Designing an antibody Fv against a periplasmic copper-binding protein

A glutamate flanked by two aspartates marks out the binding site on this periplasmic copper-binding protein from Pseudomonadota. It sits in an acidic loop, beside strands that carry lysines, threonines, a methionine and a valine. Every structure and outcome here is predicted by a structural model, so each is plausible but untested by experiment.

Target sequence: MVKGEVKKIDEPAGKITMKHGPIKNLDMDEDGMTMVFRVQDPAMLKQVKVGDKVQFQAERATAGITVTKIEKQK

Starting design: VH: QVQLVQSGAEVKKPGASVKVSCKAFGYGSTDRAIHWVRQAPGQGLEWVGWISRNAKQINYAQKFQGRVTMTRDTSISTAYMELSRLRSDDTAVYYCARPLEPDSNRYIWGQGTMVTVSS VL: DIQMTQSPSSVSASVGDRVTIACRASESIVNELNWYQQRPGKAPQLLIYAASNLDSGVPSRFSGSGSGTDFTLTINSLQPEDFATYYCQQVLGVNWTFGGGTKLEIK

Backbone model:
Amino acid sequence: MVKGEVKKIDEPAGKITMKHGPIKNLDMDEDGMTMVFRVQDPAMLKQVKVGDKVQFQAERATAGITVTKIEKQK
Amino acid sequence: QVQLVQSGAEVKKPGASVKVSCKAFGYGSTDRAIHWVRQAPGQGLEWVGWISRNAKQINYAQKFQGRVTMTRDTSISTAYMELSRLRSDDTAVYYCARPLEPDSNRYIWGQGTMVTVSS
Amino acid sequence: DIQMTQSPSSVSASVGDRVTIACRASESIVNELNWYQQRPGKAPQLLIYAASNLDSGVPSRFSGSGSGTDFTLTINSLQPEDFATYYCQQVLGVNWTFGGGTKLEIK
């Protein structure tokens, strides 16, 4: 699970923008990067709000880097 | 204090390639992502692309897809931008930039490298 | 893919004037907006980050405001050294976009 902070949610596009820690399975070793992710299940976007601190999992998929699991911290 | 020092000015003919370097110096110089930005004479700033600190993530602006290659050599704290099939409208100052700190929108910039494309 | 529209493209003003420059994003960038000053022949220099925070050493006559899509840079009591071109920059994610610039000229 990767630590993140939700910066933007685009429900119509199925996308979430997060500032995140390292993502080892994607060879992303830099802390504090902000990236746009697709979500595997649109319902994930209803579980979080802008400003939330989250933990998530992501993988490379055909359409781009995709969140496969997300949950609110604390 | 981290500084970015770029390679010197280049004069190239149309159809050639140019490779600009950007070397990081200073305290706590862990590698960071490097952005490249260019500015044609009298024009605005134009983002060219970005390479992650470990070079495993790279995005190019659509305009440069197929002509630009960004690489880096972490052993010498240096990033490179190579632009191929040069045209006269590629004449510009090319800047590198990187984050000053983690989790910060504060960026430091290199001094710029003038690339002139003329016959 | 986020376009930044900056206005005006140029402004002519006198020392002591208050100058306001606008920047509009095509979609929300929250507060992820920087302002730069660029003097002729020099690299851009950061003035303001995160929409409203002054970078180190920037005079207090500079201020930034806004969030979402509409942002403003204000220079109170314009000084001769403020002759420059000003750019806004969105930094939501790694794909940057810049405004077209505002050239500030002294009358």
């Amino acid at each position: 699970m990767v630590k993140g902070e939700v910066k933007k949610i685009d429900e119509p596009a199925g996308k979430i923008t997060m500032k995140h820690g390292p993502i080892k399975n994607l060879d992303m070793d830099e802390d504090g990067m902000t990236m746009v992710f697709r979500v595997q299940d649109p319902a994930m976007l209803k579980q979080v709000k802008v400003g939330d601190k989250v933990q998530f999992q992501a993988e490379r998929a055909t359409a781009g880097i995709t969140v496969t699991k997300i949950e609110k911290q604390k | 204090q981290v500084q970015l020092v770029q390679s010197g000015a280049e004069v190239k003919k149309p159809g050639a390639s140019v490779k600009v370097s950007c070397k990081a110096f200073g305290y706590g110089s862990t590698d960071r992502a490097i952005h490249w930005v260019r500015q044609a004479p009298g024009q605005g700033l134009e983002w060219v692309g970005w390479i992650s600190r470990n070079a495993k993530q790279i995005n190019y602006a659509q305009k440069f897809q197929g002509r630009v290659t960004m690489t880096r050599d972490t052993s010498i704290s240096t990033a490179y931008m190579e632009l191929s099939r040069l045209r006269s409208d590629d004449t510009a100052v090319y800047y590198c930039a990187r984050p000053l700190e983690p989790d910060s929108n504060r960026y430091i910039w290199g001094q710029g490298t003038m690339v002139t494309v003329s016959s | 893919d986020i376009q930044m529209t900056q206005s005006p493209s140029s402004v002519s003003a006198s020392v002591g004037d208050r100058v306001t420059i606008a920047c509009r994003a095509s979609e929300s960038i929250v507060n992820e907006l920087n302002w730069y000053q660029q003097r002729p022949g020099k690299a851009p220099q950061l003035l303001i980050y995160a929409a409203s925070n002054l970078d180190s050493g920037v005079p207090s006559r500079f201020s930034g405001s806004g969030s979402g899509t509409d942002f403003t840079l204000t220079i109170n009591s314009l000084q001769p050294e403020d002759f420059a071109t000003y750019y806004c920059q969105q930094v939501l994610g790694v794909n940057w976009t810049f405004g077209g610039g505002t050239k500030l000229e002294i009358k």

Numbering runs sequentially along each chain. Binder residues carry HC or LC, for heavy or light chain, and all others belong to the target. At the start, the HC faces the acidic loop around E30, from D27 to D31, while LC glutamates pair with K7 and K8.

1. Problem: HC D103, in CDR-H3, lies near the like-charged D31 of the target. What does HC D103N do? Solution: Predicted affinity hardly moves, and the starting design stays. Asparagine keeps the backbone hydrogen bond to K19 and the contact with K19 and G32, removes the charge conflict, and bonds to the G32 backbone. These apparent gains leave the flat result unexplained.

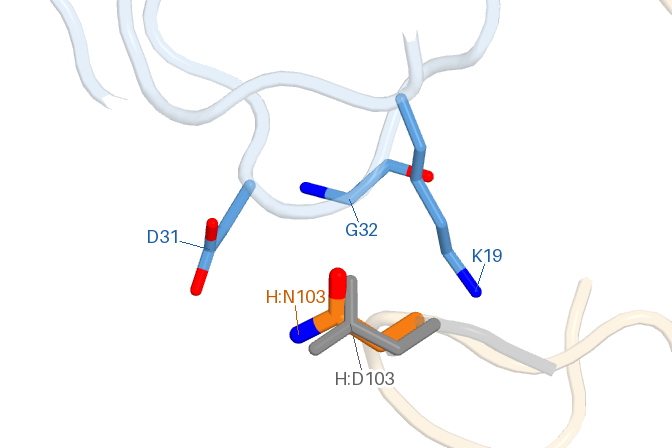
HC D103N near target K19, D31 and G32, with the old side chain gray, the new one orange and target residues blue. Here and below, any dashes link polar atoms that lie close in one sampled model; the discussion ignores those that don't recur across predictions.

2. Problem: What follows when HC N54G removes a side chain from CDR-H2? Solution: The variant comes out ahead in the prediction and becomes the best design so far. Asparagine bonds to the D27 backbone and rests against D29, whereas glycine bonds to D29 through its own backbone. HC S52 also gains a hydrogen bond to D29, and HC A33 and HC W50 meet E30, though the salt bridge from HC R53 to D29 is among the losses. Glycine probably lets the two loops settle into a closer fit.

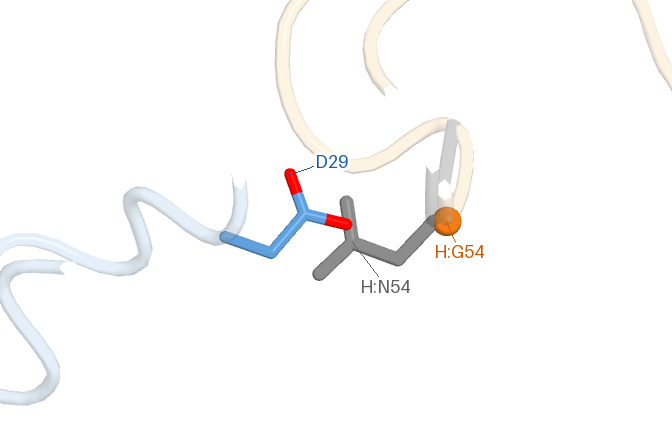
HC N54G beside target D29, with the earlier binder superposed on the variant's pose.

3. Problem: Staying in CDR-H2, how does HC K56Y fare? Solution: It underperforms badly in silico and is dropped. In the best design so far, the lysine forms a salt bridge with D27 and lies against D29. The tyrosine variant cannot be placed reliably on the target, so its contacts are unknown. Losing a positive charge beside two aspartates is a plausible cause.

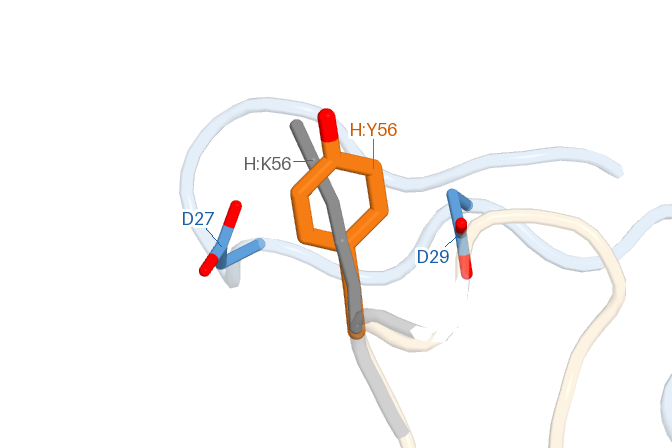
HC K56Y with target D27 and D29, the variant superposed on the earlier design's pose.

4. Problem: LC G93Y puts an aromatic ring into CDR-L3. What is the effect? Solution: Predicted affinity increases sharply, and the mutation is carried forward. Glycine only grazes T34, but tyrosine lies across T17, T34 and V36. These short, branched strand residues seem to offer a partly nonpolar surface that a broad ring can cover.

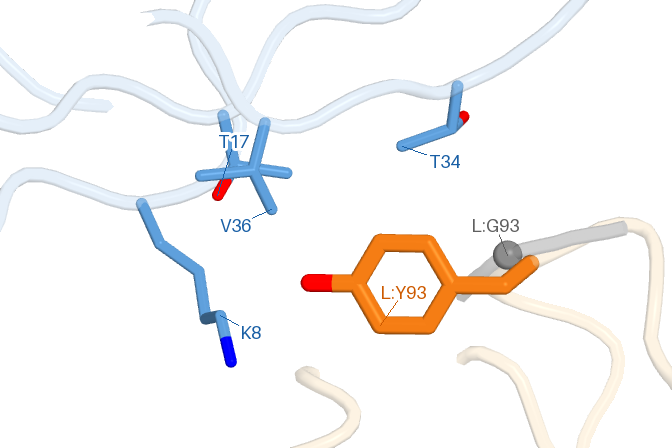
LC G93Y with target K8, T17, T34 and V36.

5. Problem: What happens with LC Y93N at the same position? Solution: It comes out far behind in the prediction, so tyrosine stays. Contact with T17, T34 and V36 shrinks to a faint touch on T34, and neighbouring LC L92 loses both its backbone hydrogen bond and its packing with T34. A small polar amide apparently cannot cover this patch.

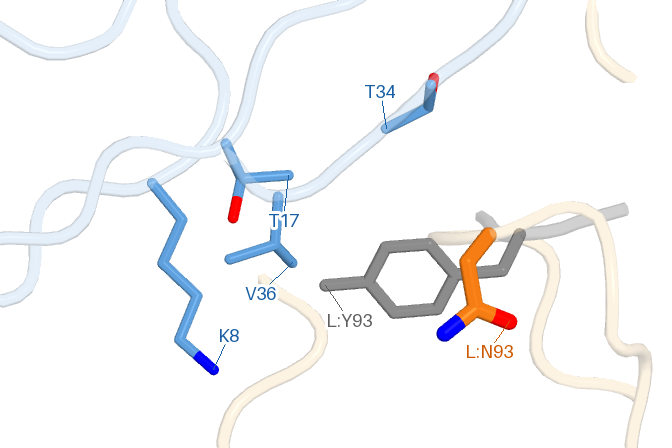
LC Y93N with target K8, T17, T34 and V36.

6. Problem: How do HC R53K in CDR-H2 and LC V30W in CDR-L1 perform together? Solution: Predicted affinity decreases steeply, and neither is kept. The lysine retains arginine's contact with D29 and backbone bond to E30, but no longer rests against E30. The tryptophan meets K7 and V50, where valine meets K8. HC D103 gains a salt bridge with K19, while backbone bonds from HC A33, HC D103 and LC S28 disappear. This step alone cannot divide the blame.

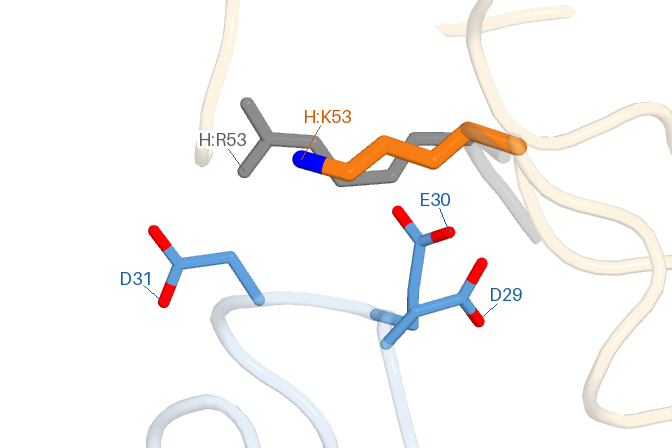
HC R53K with target D29, E30 and D31.

7. Problem: What does the single mutation HC R53N do? Solution: The variant underperforms the best design so far in silico, and arginine remains. Asparagine preserves the backbone bond to E30 but gives up the packing against D29 and E30, and HC A33 loses its bond to E30. A long, positive side chain probably suits this acidic surface better.

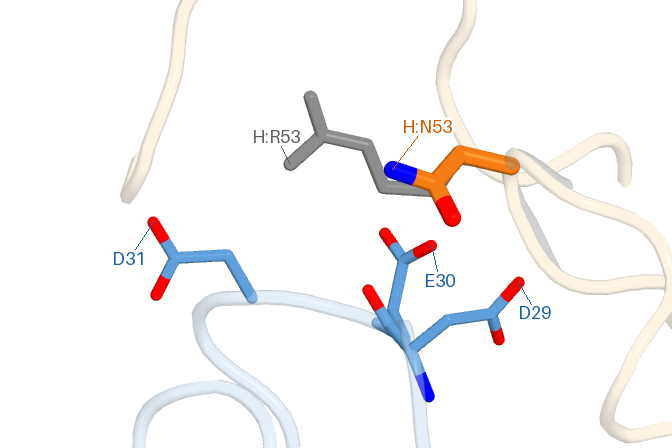
HC R53N with target D29, E30 and D31.

8. Problem: And what of LC V30W by itself? Solution: It falls far behind in the prediction and is set aside. Tryptophan trades valine's contact with K8 for K7 and V50, and bonds to the K7 backbone. The salt bridge from LC E27 to K8 is lost, as are backbone bonds from HC A33 and HC D103. The bulky ring may displace the binder. It could account for step 6 unaided, leaving the effect of HC R53K unknown.

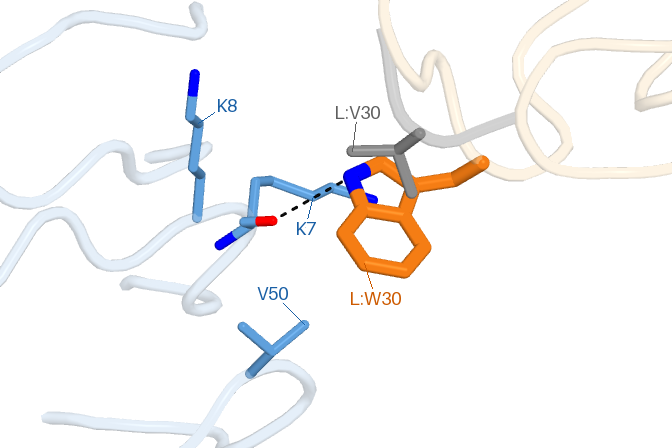
LC V30W with target K7, K8 and V50.

9. Problem: Back in CDR-L3, how does LC Y93Q compare? Solution: Predicted affinity decreases greatly, and tyrosine is retained. Glutamine merely brushes V36 instead of spanning T17, T34 and V36, and LC L92 again loses its backbone bond to T34. The longer amide seems no substitute for a ring either.

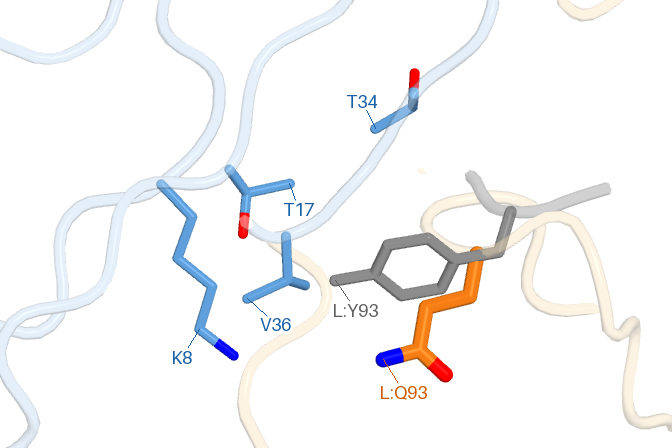
LC Y93Q with target K8, T17, T34 and V36.

10. Problem: LC E32Y exchanges an acid for an aromatic residue in CDR-L1. What results? Solution: In silico, it underperforms by a wide margin and is discarded. Tyrosine lies against K7 and hydrogen-bonds to it, but glutamate's salt bridge is gone. HC A33 also lets go of E30, and LC L92 loses its bond to T34. The likely lesson is that K7 prefers an opposite charge here.

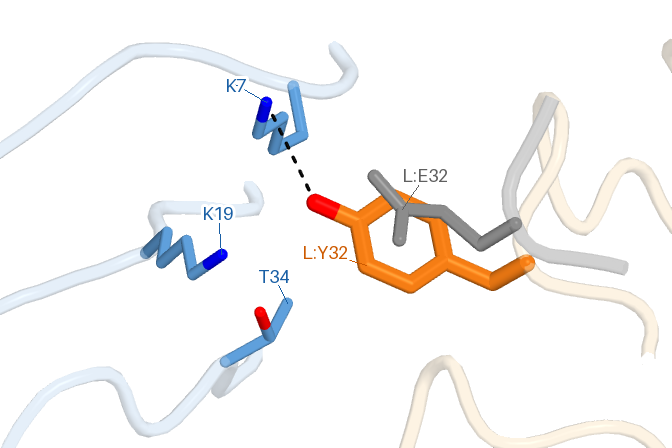
LC E32Y with target K7, K19 and T34.

11. Problem: What comes of moving a side-chain branch in CDR-L3 with LC L92I? Solution: The two designs are about level in the prediction, so leucine stays. Isoleucine loses the packing against T34 but keeps the backbone hydrogen bond to it, suggesting that this particular side-chain contact matters little.

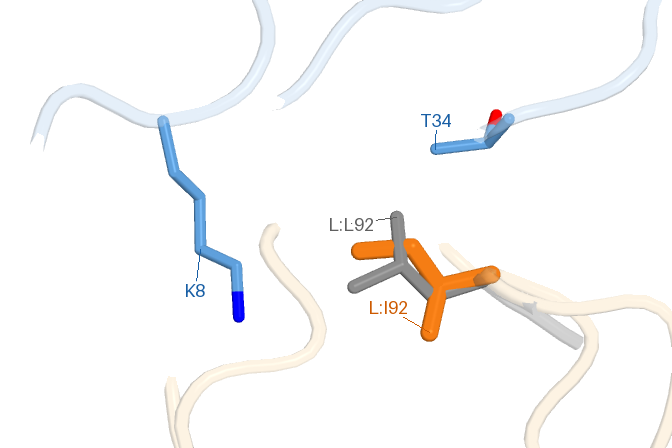
LC L92I with target K8 and T34.

12. Problem: LC Y93L replaces the ring with an aliphatic side chain. How does it fare? Solution: It comes out behind in the prediction and is not adopted, though it costs less than either amide. Leucine only skims T34 and V36 and leaves T17 uncovered. Nonpolar character may help, but the breadth of tyrosine appears to matter too.

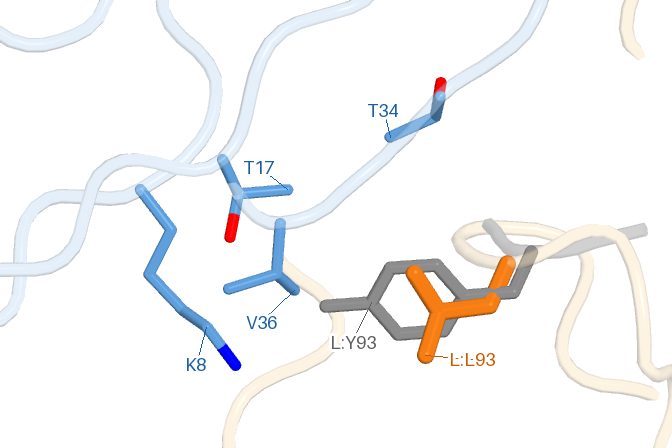
LC Y93L with target K8, T17, T34 and V36.

13. Problem: What does LC V30L do in CDR-L1? Solution: Predicted affinity is essentially unchanged, and valine is kept. Leucine shifts the contact from K8 to K7. HC A33 loses its hold on E30, and HC D103 its backbone bond to K19. Since those losses are tolerated here, they probably do not by themselves explain the cost of tryptophan, whose size is the likelier cause.

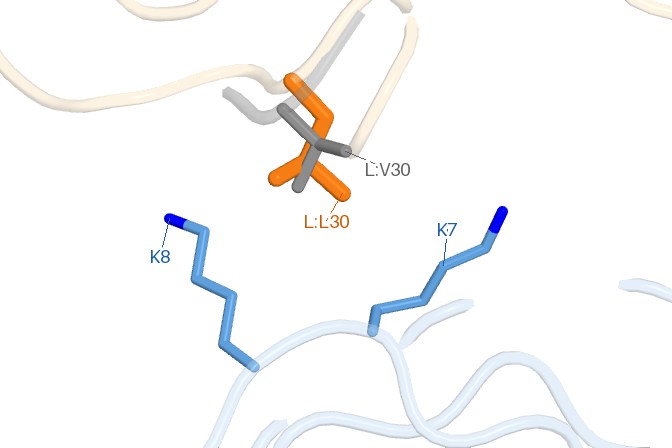
LC V30L with target K7 and K8.

14. Problem: What happens when HC A33G in CDR-H1 is combined with HC D103R in CDR-H3? Solution: The pair outperforms the best design so far in silico, and both are carried forward. Glycine keeps the backbone bond to E30 while giving up alanine's packing there. Arginine keeps the backbone bond to K19, lies along K19, D31 and G32, and forms a salt bridge with D31. That bridge is an appealing explanation, since simply removing the charge makes little difference in step 1, but neither mutation is tested alone.

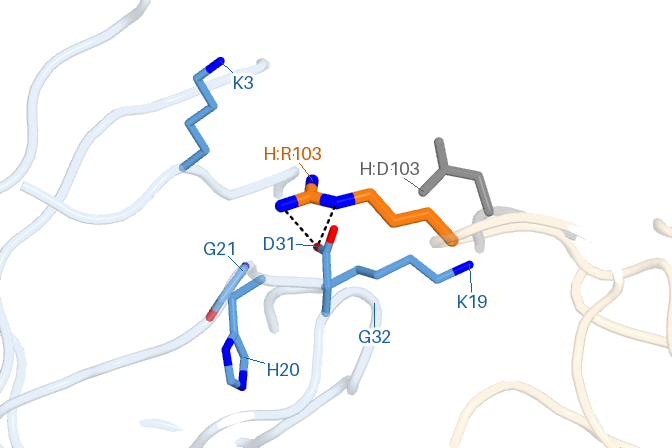
HC D103R with target K3, K19, H20, G21, D31 and G32.

15. Problem: HC A55K and HC Q57R add positive charge to CDR-H2, opposite the acidic loop. What is the outcome? Solution: The variant comes out far behind in the prediction, and both mutations are dropped. Alanine's slight contact with D29 gives way to a lysine with no lasting partner. Glutamine rests on M28 and bonds to the backbone of D29 and E30, whereas arginine only grazes M28, M33 and M35. HC S52 and HC K56 also lose contacts with D29. Either mutation could be responsible, but added charge does not seem to make up for lost fit.

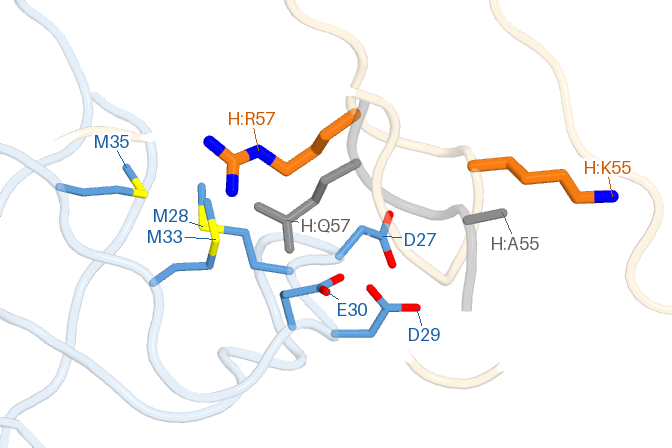
HC A55K and HC Q57R with target D27, M28, D29, E30, M33 and M35.

The best design overall comes from step 14. It carries HC A33G, HC N54G, HC D103R and LC G93Y, has a confidently modelled interface, and far outperforms the start in silico.

Final design: VH: QVQLVQSGAEVKKPGASVKVSCKAFGYGSTDRGIHWVRQAPGQGLEWVGWISRGAKQINYAQKFQGRVTMTRDTSISTAYMELSRLRSDDTAVYYCARPLEPRSNRYIWGQGTMVTVSS VL: DIQMTQSPSSVSASVGDRVTIACRASESIVNELNWYQQRPGKAPQLLIYAASNLDSGVPSRFSGSGSGTDFTLTINSLQPEDFATYYCQQVLYVNWTFGGGTKLEIK

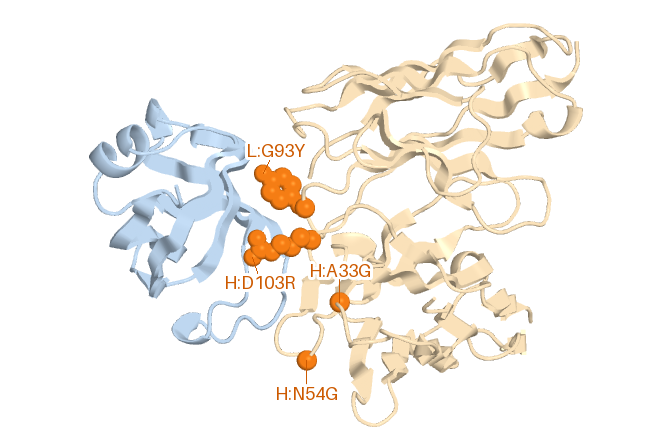
The whole final complex, with the target pale blue, the binder pale orange and side chains that differ from the start as orange spheres.

What, then, does this target want? On the strands, the predictions favor a broad aromatic side chain, LC Y93, over T17, T34 and V36, and an acid, LC E32, opposite K7. LC E27 makes a similar pairing with K8. Moderate aliphatic residues serve alongside them: valine or leucine at LC 30, and leucine or isoleucine at LC 92.

At the acidic loop, the predictions favor glycine at HC 54, with its backbone bonded to D29, and long positive side chains at HC 53 and HC 56. Arginine at HC 103, reaching D31, is favored in combination with glycine at HC 33, while HC Q57 supplies hydrogen bonds to the loop's backbone.

The predictions argue against amides or leucine at LC 93, tryptophan at LC 30, asparagine at HC 53, and tyrosine in place of the salt-bridging LC E32 or HC K56. They also disfavor adding positive residues at HC 55 and HC 57 together: even beside an acidic loop, a charge appears to help only where it can reach a partner.